Biochemist: The target is an acylphosphatase from a Candidatus Woesearchaeota archaeon: MHGLWSKAQCKDADMIALSIIIKGRVQGVHYRRFAKQLADRLGLKGWIRNLENGDVEVLVQGARYKLEIFSEGLRKGPPNSRIDSIEIKKVKEDDFSGFSIIEQT

The starting binder is a nanobody, numbered sequentially along its chain: QVQLVESGGGLVRPGGSLRLSCAASGSGLILFDRGWYRQAPGKQRELVARISTDGDTDYADSVKGRFTISRDNAKNAVYLQMNSLKPEDTAVYYCNAESLLSSDEEYWGQGTQVTVSS

Here is the predicted structure of the unmutated complex.
Amino acid sequence: MHGLWSKAQCKDADMIALSIIIKGRVQGVHYRRFAKQLADRLGLKGWIRNLENGDVEVLVQGARYKLEIFSEGLRKGPPNSRIDSIEIKKVKEDDFSGFSIIEQT
Amino acid sequence: QVQLVESGGGLVRPGGSLRLSCAASGSGLILFDRGWYRQAPGKQRELVARISTDGDTDYADSVKGRFTISRDNAKNAVYLQMNSLKPEDTAVYYCNAESLLSSDEEYWGQGTQVTVSS
Repeated sequence: MHGLWSKAQCKDADMIALSIIIKGRVQGVHYRRFAKQLADRLGLKGWIRNLENGDVEVLVQGARYKLEIFSEGLRKGPPNSRIDSIEIKKVKEDDFSGFSIIEQT
Repeated sequence: QVQLVESGGGLVRPGGSLRLSCAASGSGLILFDRGWYRQAPGKQRELVARISTDGDTDYADSVKGRFTISRDNAKNAVYLQMNSLKPEDTAVYYCNAESLLSSDEEYWGQGTQVTVSS
């Protein structure tokens, strides 16, 4: 009696991927290091990079609860940052081994 | 949970302006699409303006060019600037928040009355 009922009760963990653009004074203020330390603490995966226009771009993947904590951290930011806006989209999941700071040329 | 409270409604003459504010309590609100809806007596509630988590906006045709939605993620606030008001804009205006992460998670304010009359 456990096949369908157990499957309906034991849904797969919510694994969600978000693409995030952060605008403001967010480069040169240790923002990427701040975000990476938070993502590592939460066990989130993905990457963060500076964009040429002065914005920061994040791709982050993990459980809903952890993404909520991470996103609130991004809104507050590290000392000396100013967050003017955050734009968030759900995106398709991908395979990541950890959370990396990357350079885009 | 999330609580939403509208303010800024009132009585105004045709051609006037009002700015509605939606204050919110709770965490994670940057992960919510936000919007304003309105309902006139005896009519269905209708979308007025919406701003998604990615910054995209959408407006009812009847308010385009007159109303502007904006959000301030630092304050967890949403605003509706209403210009060139018409008697047809008379309604109760409701603030809405809809979770990006869960289709079942949606919140509504209690509403604020806007009356446009000579």

How does it sit?

Structural biologist: Across a helix and neighboring strands. In CDR1, I30 and L31 lie against target S71 and I88, with I30 also reaching R75 and I86, and L31 reaching E68. In CDR2, T53 hydrogen-bonds to the backbone of target I88, and D54 rests against K89. In CDR3, L100 meets target I88 and K90, L101 meets I16 and R64, and E105 forms a salt bridge with R64. Framework N73 and A74 hydrogen-bond to target I86 and R75, respectively. All structures and binding effects here are computed and would need confirming by experiment.

Biochemist: The first round is F32Y/R34M, at CDR1 positions with no steady target contact. Is that neutral for binding?

Structural biologist: No, it's predicted to be beneficial, and this becomes the parent, the design we build on. Y32 grazes target R64 and M34 makes no steady contact, so the contacts explain little.

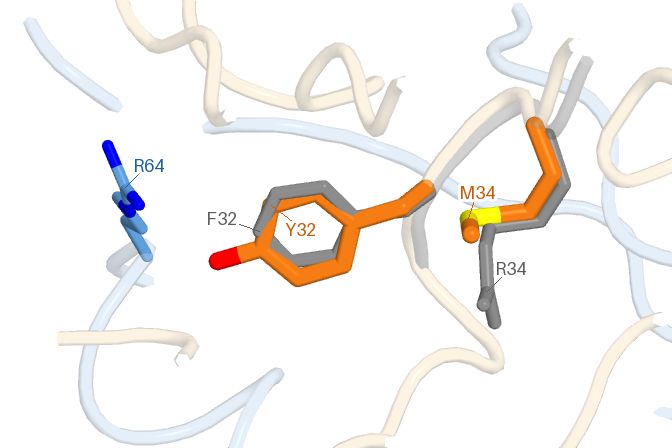
F32Y/R34M near target R64, with old side chains gray, new ones orange and target residues blue. Dashes in these pictures mark polar contacts in a single prediction; the text counts only contacts that most of the models share.

Biochemist: Does L29I/L101I make it stickier? L29 has no steady contact, while L101 lies against target I16, L18 and R64.

Structural biologist: No, far less sticky by prediction, with no reliable pose, so the parent stays. Both mutations move a branch closer to the backbone, which might reshape a loop, but I can't separate them.

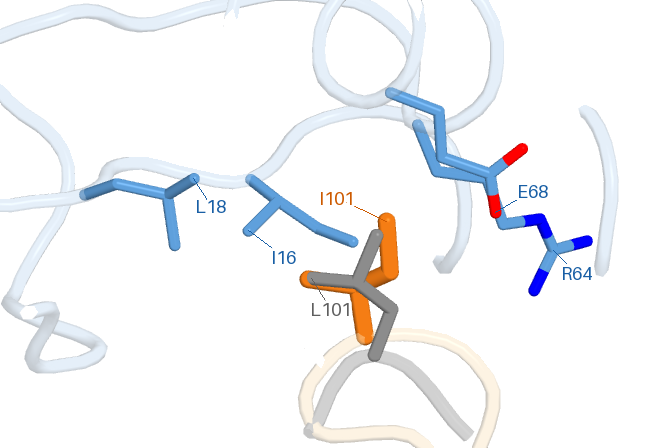
L101I with target I16, L18, R64 and E68.

Biochemist: I30 covers target S71, R75 and I88, and S102 in CDR3 brushes R64. Might I30D/S102D weaken binding?

Structural biologist: Yes, it's modelled as much weaker, with no dependable placement. I suspect I30D, since burying a charge against target I88 would be costly.

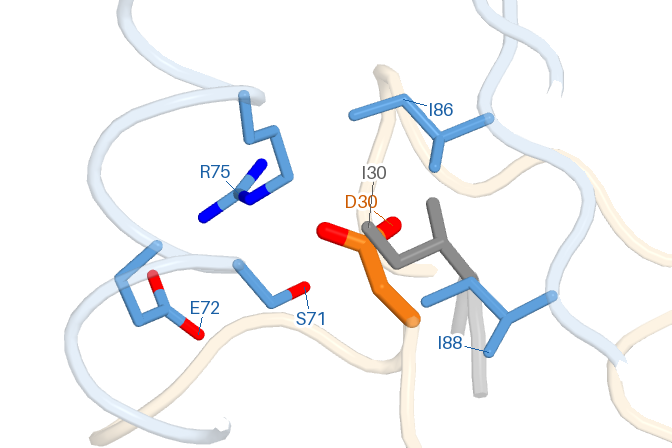
I30D with target S71, E72, R75, I86 and I88.

Biochemist: Is D33N/S99N/L101I neutral? D33 has no steady contact, S99 grazes target R64, and L101 meets I16, L18 and R64.

Structural biologist: No, the prediction improves, making this the parent. N33 stays out of contact, N99 brushes target R64 and E68, and I101 keeps I16 and R64. Binder I30 trades target R75 for I86. No single mutation earns the credit, but isoleucine can evidently fit at 101, casting suspicion on L29I earlier.

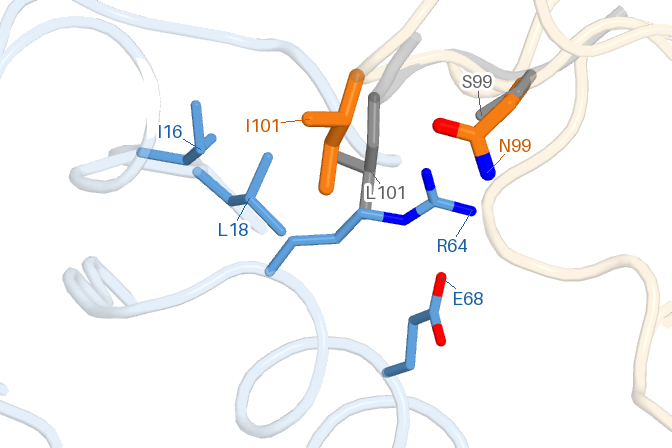
L101I/S99N with target I16, L18, R64 and E68.

Biochemist: Does N99D/I101V add stickiness, replacing the residues just placed by target E68, R64 and I16?

Structural biologist: No, predicted binding falls sharply, and the pose becomes uncertain. Aspartate may repel target E68, and the shorter valine may leave I16 poorly covered.

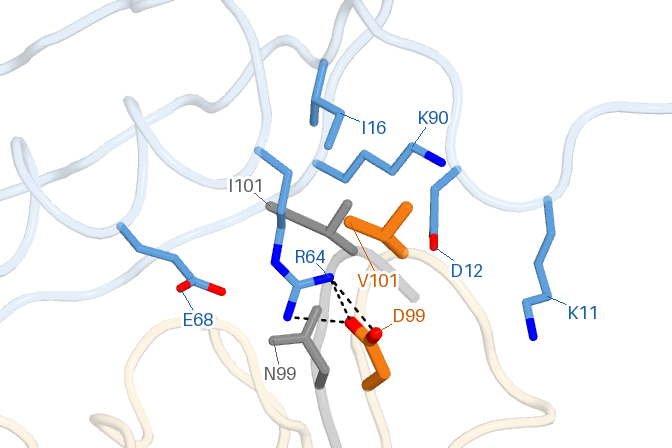
I101V/N99D with target K11, D12, I16, R64, E68 and K90.

Biochemist: Would L31D/S102H make a weaker binder? L31 contacts target E68, S71 and I88, and S102 skims R64.

Structural biologist: Yes, far weaker in the prediction, without a trustworthy pose. D31 would put an acid beside target E68 and remove nonpolar cover from I88, though H102 may contribute.

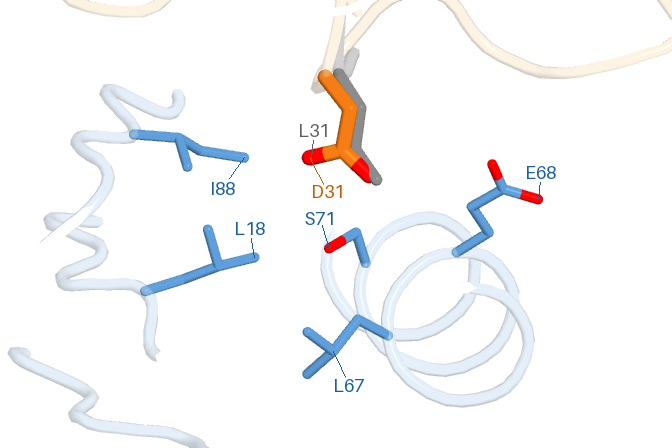
L31D overlaid on the parent's pose, with target L18, L67, E68, S71 and I88.

Biochemist: Next is I30L/L31G/D54E. I30 sits on target S71, I86 and I88, L31 on E68, S71 and I88, and D54 on K89. Is it neutral?

Structural biologist: No, it's computed to be strongly detrimental, with no settled pose. Glycine removes the side chain at 31, plausibly leaving a gap and loosening CDR1.

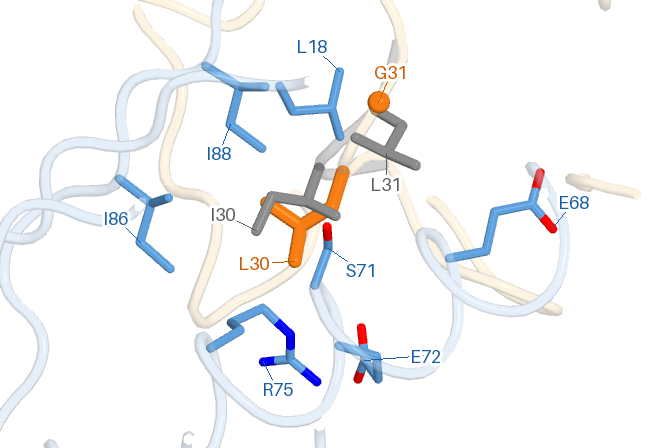
I30L/L31G overlaid on the parent's pose, with target L18, E68, S71, E72, R75, I86 and I88.

Biochemist: Is L31R/D54Y/I101L stickier? It changes the same L31 and D54, plus I101 against target I16 and R64.

Structural biologist: No, much less sticky as modelled, and it can't be placed reliably. Leucine has fitted at 101 before, so I suspect the others. Arginine could pair with target E68, but would be a poor neighbor for I88.

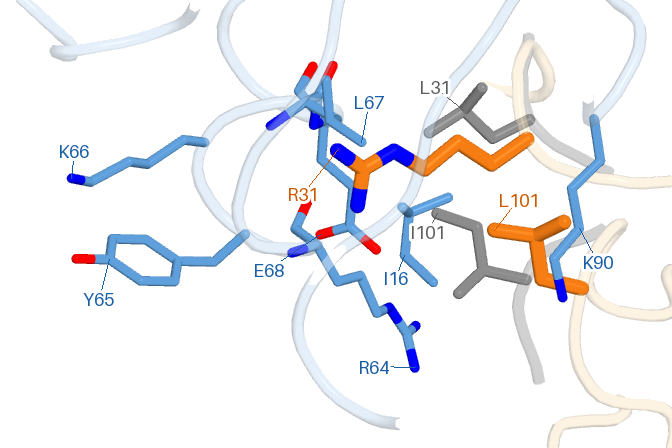
L31R/I101L overlaid on the parent's pose, with target I16, R64, Y65, K66, L67, E68 and K90.

Biochemist: Might G28M/T53S/N99H weaken it? G28 in CDR1 grazes target E72, T53 hydrogen-bonds to and rests on I88, and N99 brushes R64 and E68.

Structural biologist: Yes, a large predicted loss, leaving the pose unresolved. Serine keeps threonine's hydroxyl but lacks the methyl that may help seat it on target I88. Bulk at 28 could also interfere.

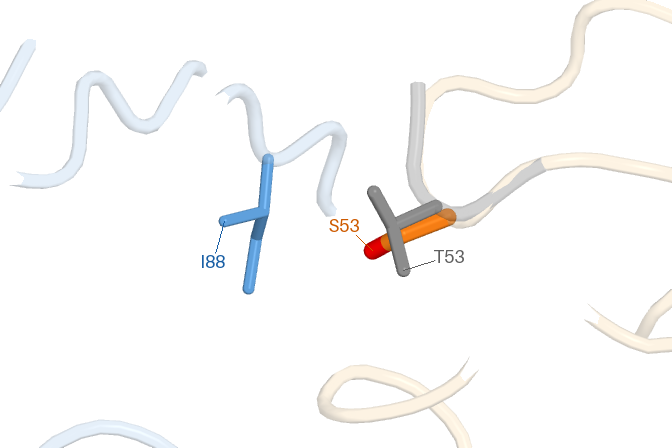
T53S overlaid on the parent's pose, with target I88.

Biochemist: Is I30L/Y32F neutral? I30 touches target S71, I86 and I88, and Y32 skims R64.

Structural biologist: Yes, about neutral by prediction, so the parent stays. L30 keeps those contacts and adds target R75, while F32 loses R64 and binder L31 loses S71. Position 30 seems to accept either aliphatic shape, and the hydroxyl at 32 looks dispensable.

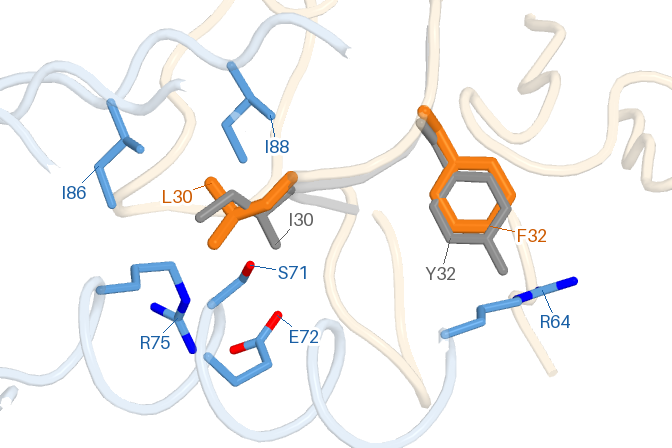
I30L/Y32F with target R64, S71, E72, R75, I86 and I88.

Biochemist: Does N99H/I101F/E105M make it stickier? N99 brushes target R64 and E68, I101 meets I16 and R64, and E105 makes the R64 salt bridge.

Structural biologist: No, it's predicted to be less sticky. Yet H99 hydrogen-bonds to target E68, F101 adds L18, L67 and a backbone hydrogen bond with R64, and binder I30 regains R75. M105 makes no steady contact, so losing the salt bridge may outweigh those gains.

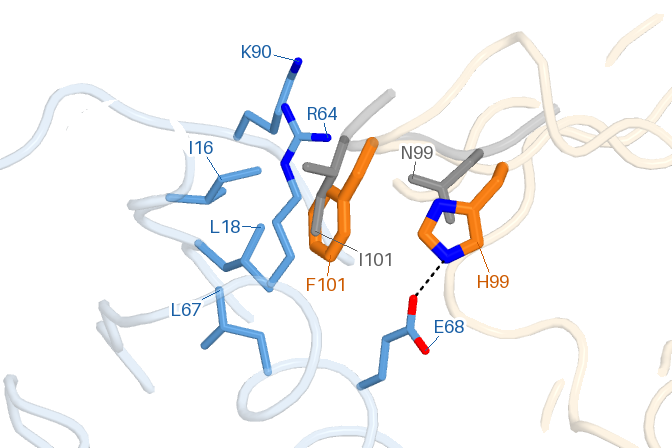
I101F/N99H with target I16, L18, R64, L67, E68 and K90.

Biochemist: Would G28A/L31F/S102T be weaker? G28 and S102 only skim target E72 and R64, respectively, while L31 sits against E68, S71 and I88.

Structural biologist: Yes, much weaker as computed, with no convincing pose. A rigid ring at 31 may not fit between the target's helix and strand, though the smaller changes aren't excluded.

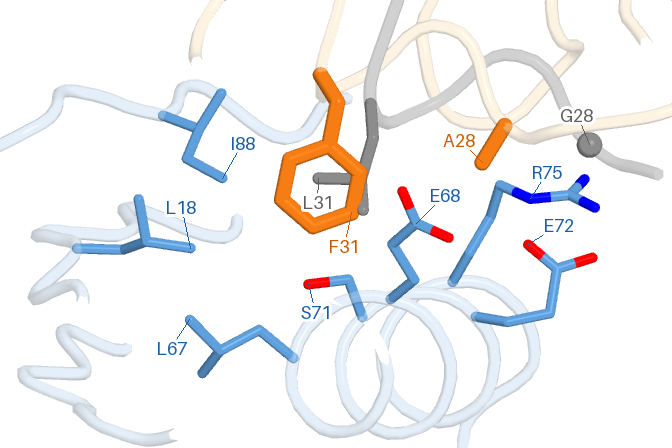
L31F/G28A with target L18, L67, E68, S71, E72, R75 and I88.

Biochemist: Is I30P/I101R neutral? Those isoleucines cover target S71, I86 and I88, and I16 and R64, respectively.

Structural biologist: No, it's very detrimental in the prediction, and no clear pose emerges. Proline could distort CDR1, while arginine brings positive charge toward target R64 and K90.

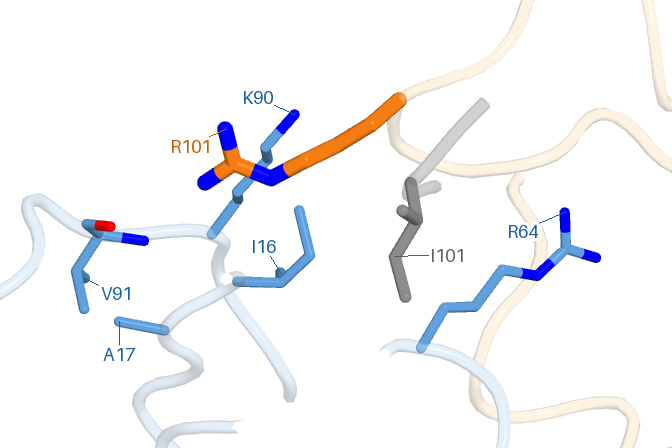
I101R overlaid on the parent's pose, with target I16, A17, R64, K90 and V91.

Biochemist: Does L31I/D54S/I101V increase stickiness? The old residues lie on target E68, S71 and I88, on K89, and on I16 and R64, respectively.

Structural biologist: No, expected binding drops steeply, and the placement is uncertain. Keeping 31 and 101 nonpolar may not suffice if shape matters, and S54 gives up a negative charge near target K89.

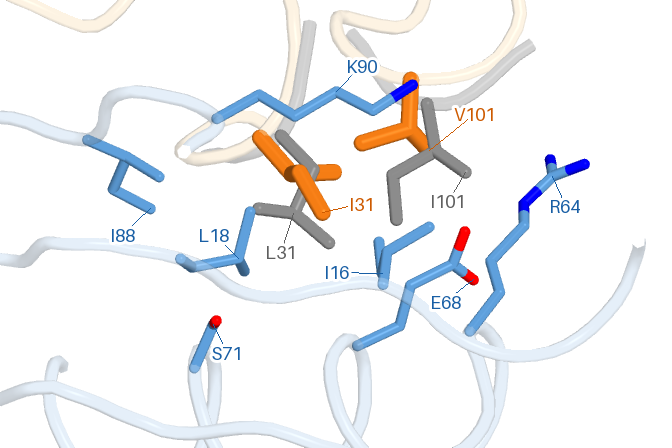
L31I/I101V with target I16, L18, R64, E68, S71, I88 and K90.

Biochemist: Might D56S/T57I weaken binding? Neither CDR2 residue touches the target steadily.

Structural biologist: Not weaker; it's predicted to be stronger, and becomes the parent. Neither new residue makes steady contact either, so the interface offers no explanation.

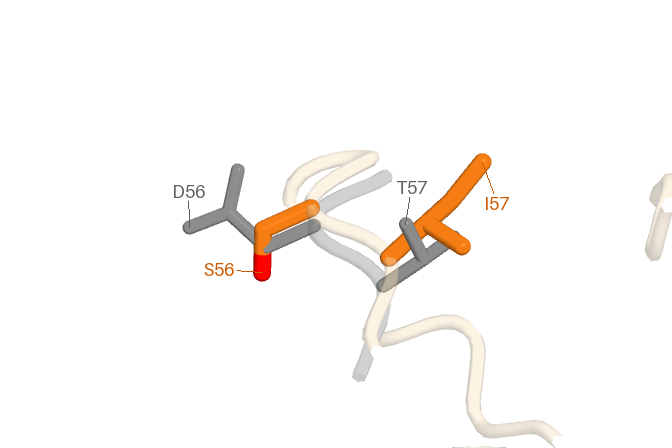
D56S/T57I, with no target residue close enough to draw.

Biochemist: Is G28S/D58N/S102D neutral? G28 grazes target E72, D58 in CDR2 has no steady contact, and S102 brushes R64.

Structural biologist: No, it's beneficial as modelled, so we carry it forward. S28 hydrogen-bonds to target E72, a plausible source of the gain, though not an isolated one. N58 stays out of contact and D102 only brushes target R64. Tolerating D102 here strengthens the earlier suspicion of I30D.

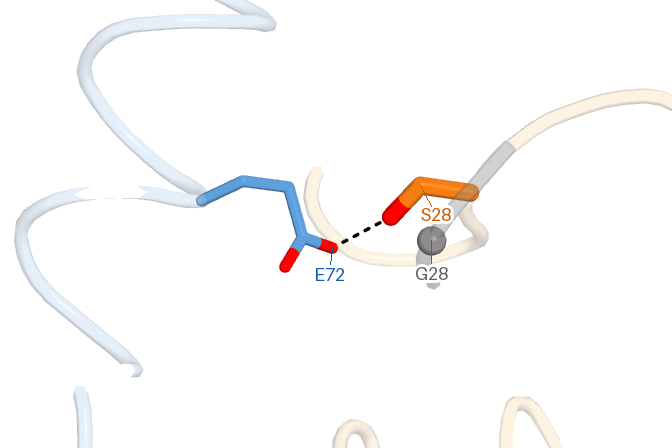
G28S with target E72.

Biochemist: Is S28P/Y32W/E105T stickier? S28 hydrogen-bonds to target E72, Y32 skims R64, and E105 pairs with R64.

Structural biologist: No, far less sticky by prediction. P28 merely grazes target E72, W32 has no steady contact, and T105 only brushes R64. Losing both the hydrogen bond and the salt bridge is the likely cost.

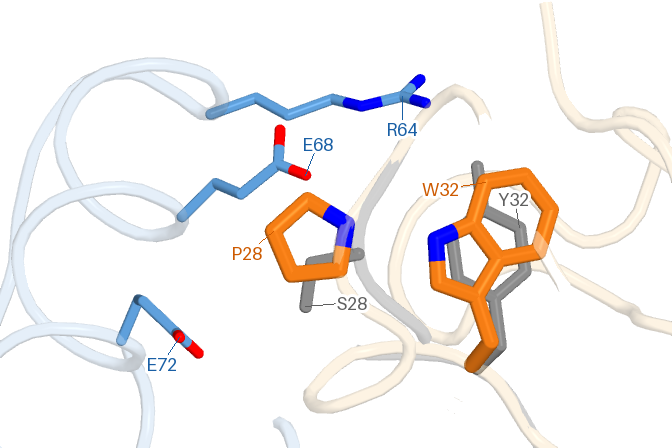
S28P/Y32W with target R64, E68 and E72.

Biochemist: Would Y32L/L100H/I101F weaken it? Y32 skims target R64, L100 rests on K90, and I101 contacts I16 and R64, with a backbone hydrogen bond to K90.

Structural biologist: Yes, it's computed to be far weaker, with no credible pose. F101 was accommodated before, so a polar histidine against target K90, or losing the ring at 32, may matter more.

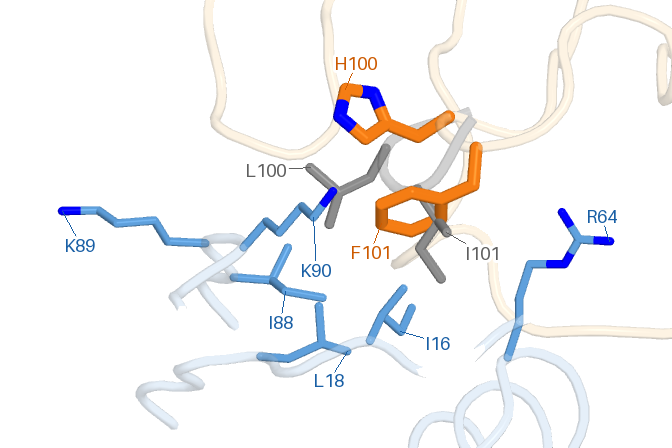
I101F/L100H with target I16, L18, R64, I88, K89 and K90.

Biochemist: Which design comes out best overall?

Structural biologist: The one combining F32Y/R34M, D33N/S99N/L101I, D56S/T57I and G28S/D58N/S102D. Its predicted binding is far better than the start's, and its interface is modelled with confidence.

Its sequence is: QVQLVESGGGLVRPGGSLRLSCAASGSSLILYNMGWYRQAPGKQRELVARISTDGSINYADSVKGRFTISRDNAKNAVYLQMNSLKPEDTAVYYCNAENLIDSDEEYWGQGTQVTVSS

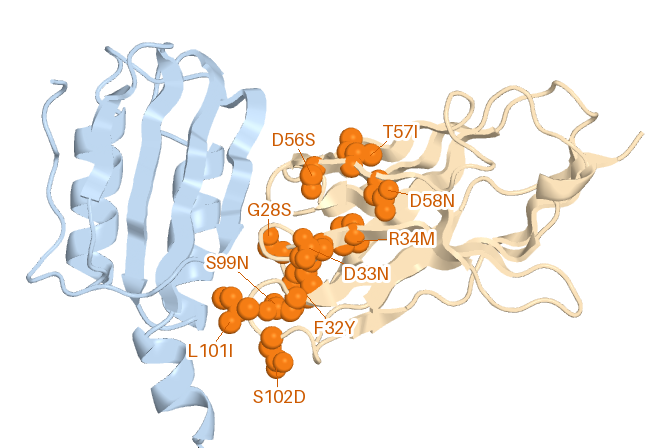
The whole final complex, with the target pale blue, the binder pale orange and side chains differing from the start as orange spheres.

Biochemist: So what does this target want?

Structural biologist: The predictions favor aliphatic side chains around target I88: isoleucine or leucine at binder 30, and leucine at 31, where every replacement accompanied a large loss. They favor keeping T53 and D54, which in the final design both make backbone hydrogen bonds with target I88, along with L100 against K90 and isoleucine or leucine at 101 against I16 and R64. On the target's helix, they favor a small hydrogen-bonding side chain at binder 28 for E72, and glutamate at 105 for R64.

They disfavor charge at binder 30, 31 or 101, valine at 101, proline at 28 or 30, and giving up the salt bridge, even for extra contacts elsewhere. Since the mutations came in groups, each of those preferences remains an inference.